The target is a bacterial Rrf2 family transcriptional regulator.

Target sequence: MSVLFSRQCEYALQAVLYLALKPEGVKTSIRDLAKRIQIPHHFLAKILQQLVYKGMLVSQKGPAGGFALAKQPKAITLYNIVEAIDGVEFTTNCLLGFPECSGKNPCAVHDTWGSMRDELKSVLMNKNVAQMAKEMRKPEYKAISG

Starting minibinder sequence: MSEEEFFEEMEEAFRRFQEEVRRLLRRGASDGEMRRAGRRFMQDQLTAMARMVARSLFRRERRS

In silico complex, binder last:
Amino acid sequence: MSVLFSRQCEYALQAVLYLALKPEGVKTSIRDLAKRIQIPHHFLAKILQQLVYKGMLVSQKGPAGGFALAKQPKAITLYNIVEAIDGVEFTTNCLLGFPECSGKNPCAVHDTWGSMRDELKSVLMNKNVAQMAKEMRKPEYKAISG
Amino acid sequence: MSEEEFFEEMEEAFRRFQEEVRRLLRRGASDGEMRRAGRRFMQDQLTAMARMVARSLFRRERRS
Repeated sequence: MSVLFSRQCEYALQAVLYLALKPEGVKTSIRDLAKRIQIPHHFLAKILQQLVYKGMLVSQKGPAGGFALAKQPKAITLYNIVEAIDGVEFTTNCLLGFPECSGKNPCAVHDTWGSMRDELKSVLMNKNVAQMAKEMRKPEYKAISG
Repeated sequence: MSEEEFFEEMEEAFRRFQEEVRRLLRRGASDGEMRRAGRRFMQDQLTAMARMVARSLFRRERRS
């Protein structure tokens, strides 16, 4: 793997962060969300369904329907989202993608990297959606929207 | 920045991190050095994601 997060996981993070910027109780249609994130509608639908299934989002059908966070933003860690999309494989994969791991015992690189892997996981477990939303609201980011 | 450009930048940053880690291993870096490298890399990745998401989500929509 040549990136830290899968494409699906990246889009899931974007969707959750966008929804976290909405007022509580406001549902966002998949059409509006797809336009803002700029991903194909059918691809986003699959990701959102998985997030609903895993308890990160709630959904409602109908004209006033859409998606919203199922929990307060501070109750959702980035690790929760990654696990919901990539499963436990995130913690068991060779996160660093060294070629030496393919075709060999997968634990060899895992053992060598234990403290590094634990640190990467720790950062994700200690960062929540509320903290990310606060980062996104900084003036330098909002100036771009002008 | 387009989504393709963002993903390309993320791929390049990850490759550089892998090279840095290989260098740390060859010189026998301490556990503390390894943890600091990982923490810095992850924090940088999350910052880049926040910036990309902010650009995507706050971009002014043109009427057409």

All structures and binding effects here are predictions from computer-modelled interfaces, not measurements.

Applied to the starting design, Arg39Lys in the binder's second helix is predicted to disfavor binding. Arg39 forms a salt bridge with target Glu119 and lies against target Val123. Lysine still touches Glu119 but loses both the bridge and the valine contact. Since the charge is unchanged, the longer reach and broad guanidinium group of arginine probably matter here. The starting design remains the running best.

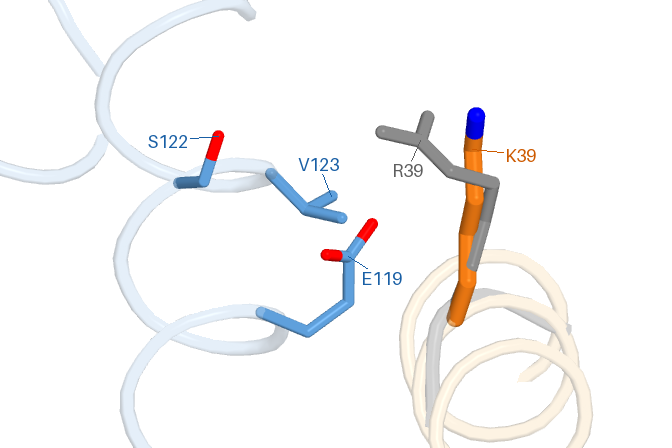
Arg39Lys is shown with the old side chain in gray, the new one in orange, and target Glu119, Ser122 and Val123 in blue. The close-ups each come from a single predicted structure, whose polar contacts are dashed; only those that persist from model to model count as bonds in the text.

What Phe6Leu, in the first helix, does to predicted binding is reduce it. Phe6 only grazes target Glu10, and leucine makes no lasting target contact, so direct interactions explain little. The neighboring binder Phe7 does lose its contact with target Tyr11, which suggests that the ring at position 6 helps to position it. Phe6 is retained.

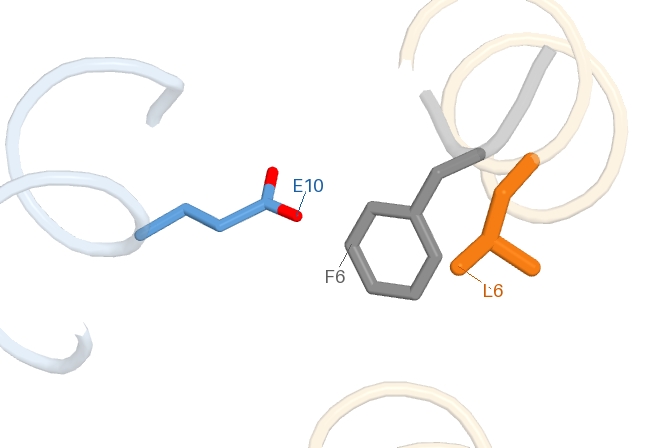
Phe6Leu is shown with target Glu10.

In terms of predicted binding, the Val21Trp variant is impaired. On the first helix, Val21 sits among target Leu96, Phe98, Trp113 and Met116. Tryptophan trades Phe98 for target Thr112, and binder Met34 loses contact with Met116. The patch is hydrophobic, but the large indole may disturb the packing around it. Valine stays.

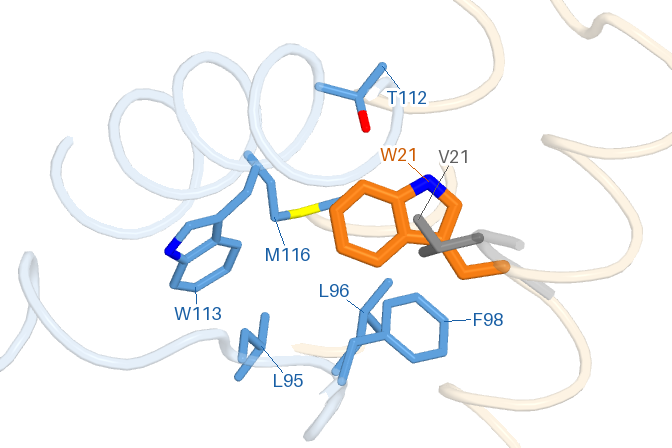
Val21Trp is shown with target Leu96, Phe98, Thr112, Trp113 and Met116.

Computed affinity following Leu46Val, in the second helix, turns out higher. Valine preserves the contacts with target Leu78 and Lys127 and adds target Phe5. Nearby, binder Met42 and Gln45 also reach Phe5, and binder Gln43 meets target Val123, although some interactions elsewhere lapse, including a hydrogen bond from binder Gln18. A shorter hydrophobic side chain plausibly lets this stretch of helix settle more snugly. This design becomes the running best.

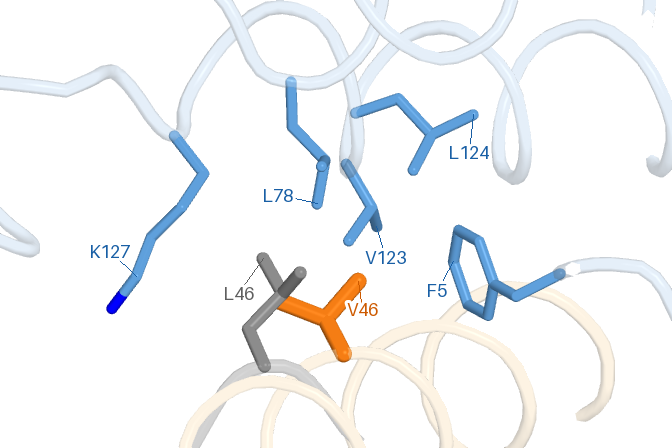
Leu46Val is shown with target Phe5, Leu78, Val123, Leu124 and Lys127.

Applied to the running best, Arg22His is predicted to be binding-neutral. Arg22, late in the first helix, rests against target Leu96, and histidine touches both this residue and target Phe98. Far away, binder Phe58 shifts from target Tyr141 to Ser145. The added aromatic contact brings no evident net benefit, and the mutation is dropped.

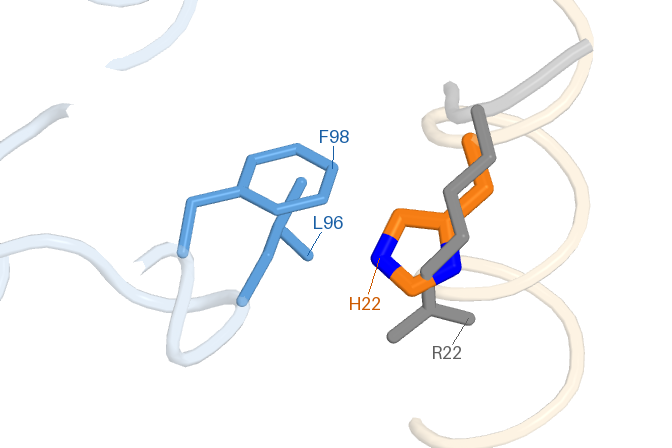
Arg22His is shown with target Leu96 and Phe98.

Relative to the running best, Leu57His does essentially nothing to modelled binding. Near the end of the second helix, Leu57 contacts target Gln14, Tyr18, Arg36 and Met136, and its backbone hydrogen-bonds to Arg36. Histidine keeps only Tyr18 and adds target Leu21. Gains elsewhere, such as the restored hydrogen bond from binder Gln18 to the backbone of target Leu96, may offset the losses. The running best is unchanged.

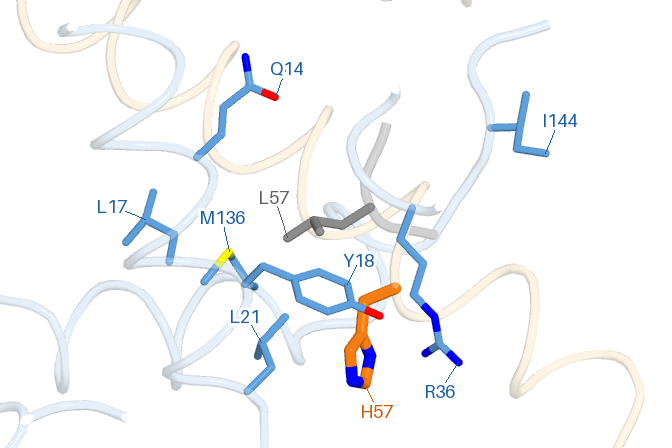
Leu57His is shown with target Gln14, Tyr18, Leu21, Arg36 and Met136.

The Arg35Trp variant is predicted to be impaired in binding. Both side chains lie against target Ser115 from the second helix, but with tryptophan, binder Asp31, a turn away, loses its hydrogen bond to that serine. Binder Val21 and Met42 also lose contact with target Trp113 and Phe5, respectively. A bulky, rigid ring seems to unsettle its surroundings here, and it is not carried forward.

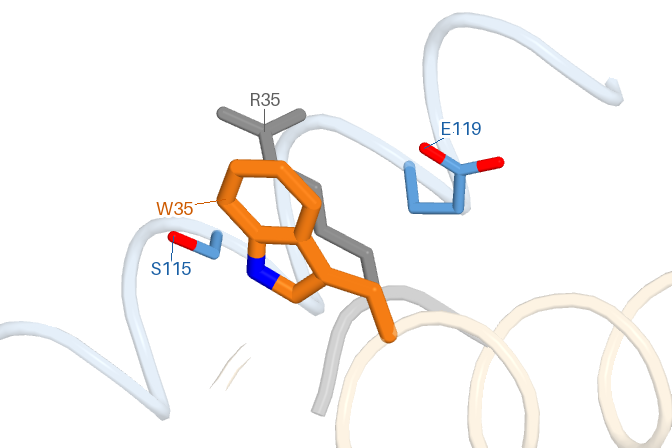
Arg35Trp is shown with target Ser115 and Glu119.

Expected affinity following Val21Tyr and Ala37Val together turns out about the same. Tyr21 touches target Leu96, Trp113 and Met116, just as valine does, while position 37 in the second helix gives up a marginal contact with Met116. Position 21 can apparently accommodate a ring smaller than tryptophan's, at least alongside Val37, but the extra bulk finds no new partner. Neither mutation is kept.

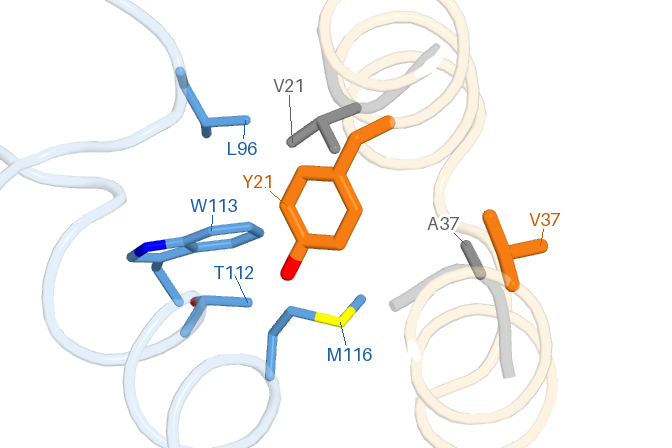
Val21Tyr and Ala37Val are shown with target Leu96, Thr112, Trp113 and Met116.

Applied together to the first helix, Arg15Met and Leu25Phe are binding-neutral in the prediction. Position 15 makes no persistent target contact with either side chain. Phe25 retains leucine's contacts with target Val109 and Thr112 and adds target Trp113, while binder Gln18 slips away from target Leu96. More hydrophobic surface at this end of the helix appears to offer little, and both mutations are set aside.

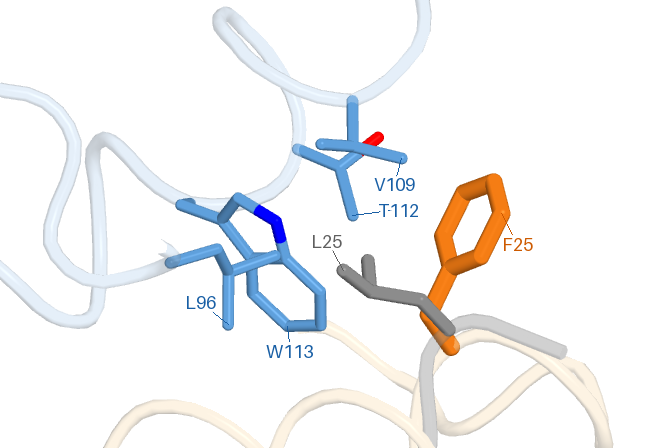
Leu25Phe is shown with target Leu96, Val109, Thr112 and Trp113.

What the combination of Asp31Ser and Arg59Leu does to predicted binding is essentially nothing. Early in the second helix, Asp31 hydrogen-bonds to target Ser115, which the shorter serine hardly reaches. In the binder's terminal loop, position 59 exchanges a glancing contact with target Gln38 for one with target Ser145. The Asp31 hydrogen bond thus seems dispensable, so its loss alone is unlikely to explain the Arg35Trp result. The running best stands.

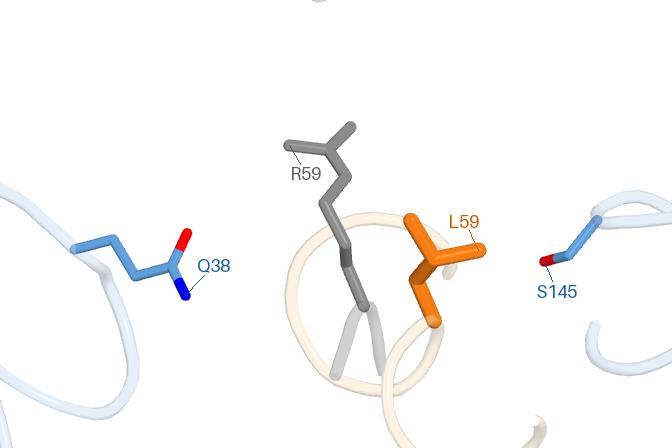
Arg59Leu is shown with target Gln38 and Ser145.

In modelled binding, the variant carrying Leu57Tyr and Phe58Tyr is improved. Tyr57 keeps the contact with target Tyr18 and the backbone hydrogen bond to target Arg36. It leaves target Gln14 and Met136 for Leu21 and Lys22, and hydrogen-bonds to the Leu21 backbone. Where Phe58 lies against target Met136, Tyr141 and Ile144, Tyr58 hydrogen-bonds to the Met136 backbone and touches target Lys142. Elsewhere, binder Glu3 gains a hydrogen bond to target Gln14.

Tyrosine probably suits this end of the second helix because it combines a ring for packing with a hydroxyl that can reach exposed backbone groups. The separate contributions of the two mutations are unknown, and both join Val46 in the running best.

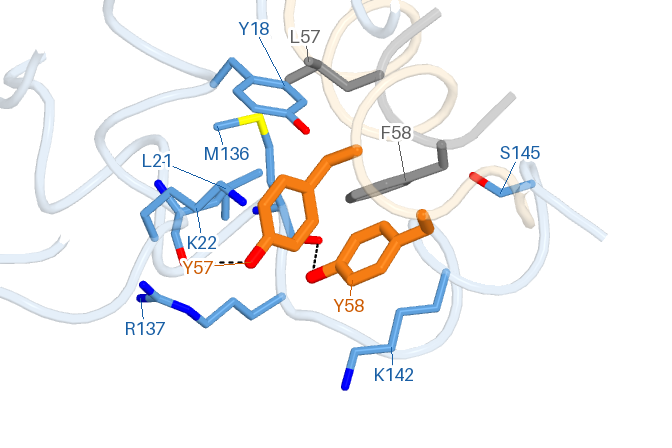
Leu57Tyr and Phe58Tyr are shown with target Tyr18, Leu21, Lys22, Met136 and Lys142.

Computed affinity following Gly38Ala turns out essentially unchanged. In the second helix, Gly38 only brushes target Met116, Glu119 and Leu120, whereas alanine's methyl group makes firm contact with them. Binder Glu61 also gains a salt bridge to target Arg36. The contacts do not explain why these additions bring no advantage, and glycine is retained.

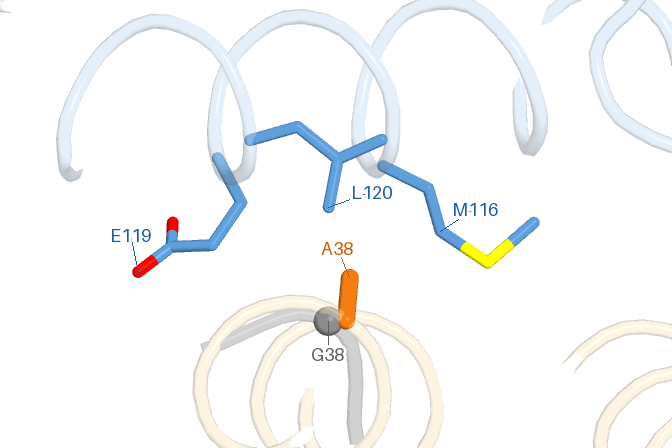
Gly38Ala is shown with target Met116, Glu119 and Leu120.

Applied to the running best, the pair Ser56Ala and Arg59Gly is predicted to be binding-neutral. Late in the second helix, alanine loses serine's side-chain hydrogen bond to the backbone of target Arg36. It keeps its own backbone bond to that residue and the contact with target Ile37, and adds target Tyr18. In the loop, Gly59 gives up hydrogen bonds to target Lys35 and Arg36 but also removes a positive charge close to Arg36. Lost bonds and relieved repulsion may roughly cancel. Neither mutation is adopted.

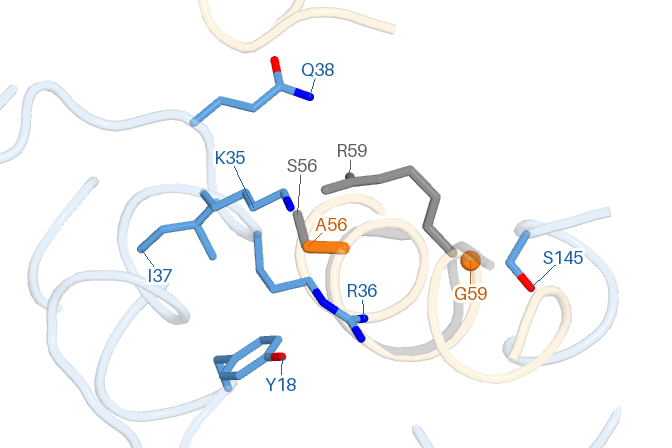
Ser56Ala and Arg59Gly are shown with target Tyr18, Lys35, Arg36, Ile37 and Ser145.

What Glu3Gln does to predicted binding, relative to the running best, is improve it. At the start of the first helix, Glu3 lies against target Tyr11 and hydrogen-bonds to target Gln14. Glutamine preserves both interactions, touches target Ile39 and adds a hydrogen bond to the backbone of target Ile37. The likely reason is that an amide can donate a hydrogen bond to a backbone carbonyl, which a charged carboxylate cannot. This design becomes the running best.

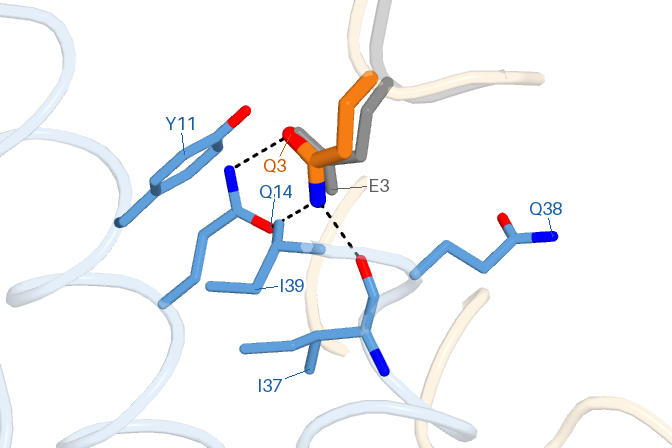
Glu3Gln is shown with target Tyr11, Gln14, Ile37, Gln38 and Ile39.

As for expected binding, the Leu25Thr variant is about unchanged. Leu25 rests on target Val109 and Thr112, while the smaller, more polar threonine only skims these residues and target Trp113. Together with the earlier phenylalanine design, this suggests that packing at position 25 contributes little. Leucine stays.

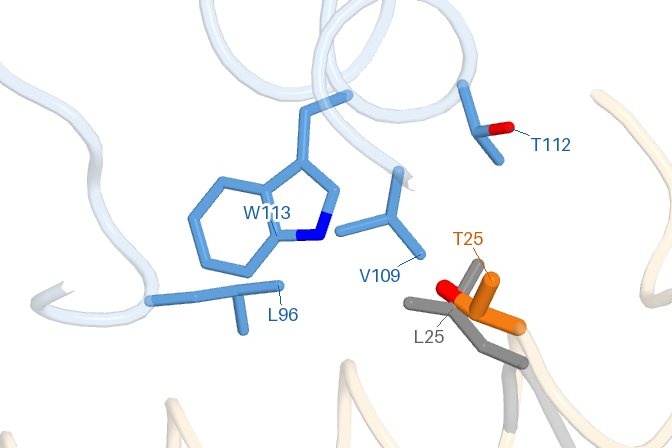
Leu25Thr is shown with target Leu96, Val109, Thr112 and Trp113.

Predicted affinity following Leu25Met and Arg35Lys turns out much the same. Met25 contacts target Phe98 in place of Val109 and Thr112. In the running best, Arg35 touches target Ser115 and forms a salt bridge with target Glu119; lysine stays against both but loses the bridge. Unless methionine compensates, this bridge matters less than the one from binder Arg39. Both mutations are dropped.

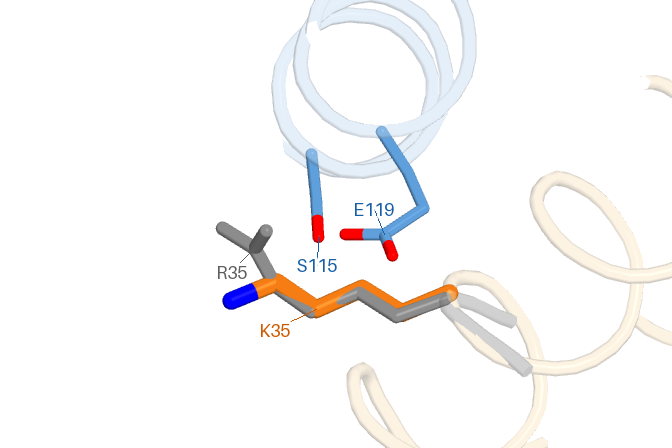
Arg35Lys is shown with target Ser115 and Glu119.

Applied alone to the running best, Arg35Ala is computed to be binding-neutral. Alanine still touches target Glu119 but loses the salt bridge and the contact with target Ser115. Since most of the side chain can be removed without evident cost, the penalty for tryptophan probably comes from its bulk and not from the absence of arginine. Arg35 is retained.

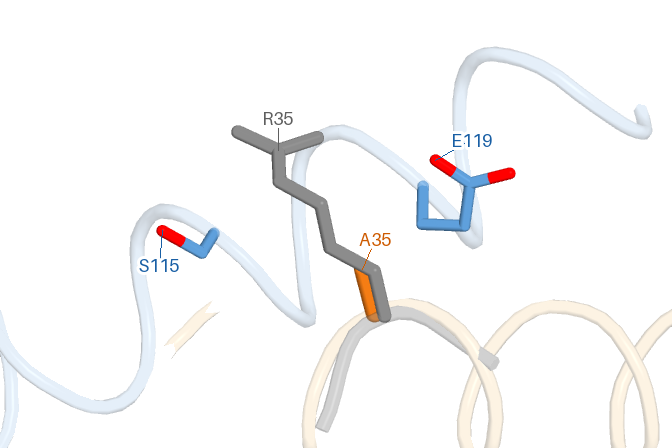
Arg35Ala is shown with target Ser115 and Glu119.

The best design overall carries Glu3Gln, Leu46Val, Leu57Tyr and Phe58Tyr. It is predicted to bind far better than the starting design, and its interface is modelled with confidence.

Final sequence: MSQEEFFEEMEEAFRRFQEEVRRLLRRGASDGEMRRAGRRFMQDQVTAMARMVARSYYRRERRS

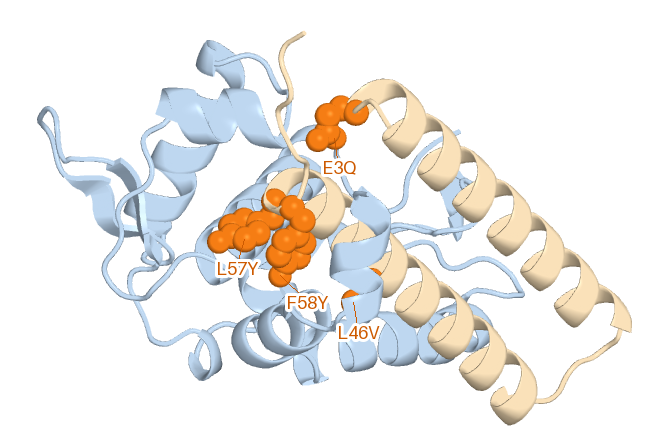
The final complex is shown with the target in pale blue, the binder in pale orange, and the side chains that differ from the start as orange spheres.

Against this target, the predictions favor a closely fitted hydrophobic face spread over both binder helices. On the first, Phe7 and Phe14 cover the target's N-terminal region, and Val21 meets target Leu96 and Met116. On the second, Met42, Val46, Met49 and Val53 lie along a surface that includes target Phe5, Leu13, Leu17, Leu78 and Leu124. Of these binder positions, only 21 and 46 are probed by mutation, and a compact valine suits both. Phenylalanine is preferred to leucine at position 6, despite its slight contact with the target.

Around this face, the predictions favor polar groups with the right reach and hydrogen-bonding ability: arginine at 39 for target Glu119, glutamine at 3 for target Gln14 and the Ile37 backbone, and tyrosines at 57 and 58, taken as a pair, for the backbones of target Leu21 and Met136. Binder positions 22, 25, 31, 38, 56 and 59 tolerate the substitutions tried, some only tested in pairs, and position 35 needs no charge. The changes to avoid are tryptophan at 21 or 35, lysine at 39 and leucine at 6, and added contact alone is no guarantee of better predicted binding.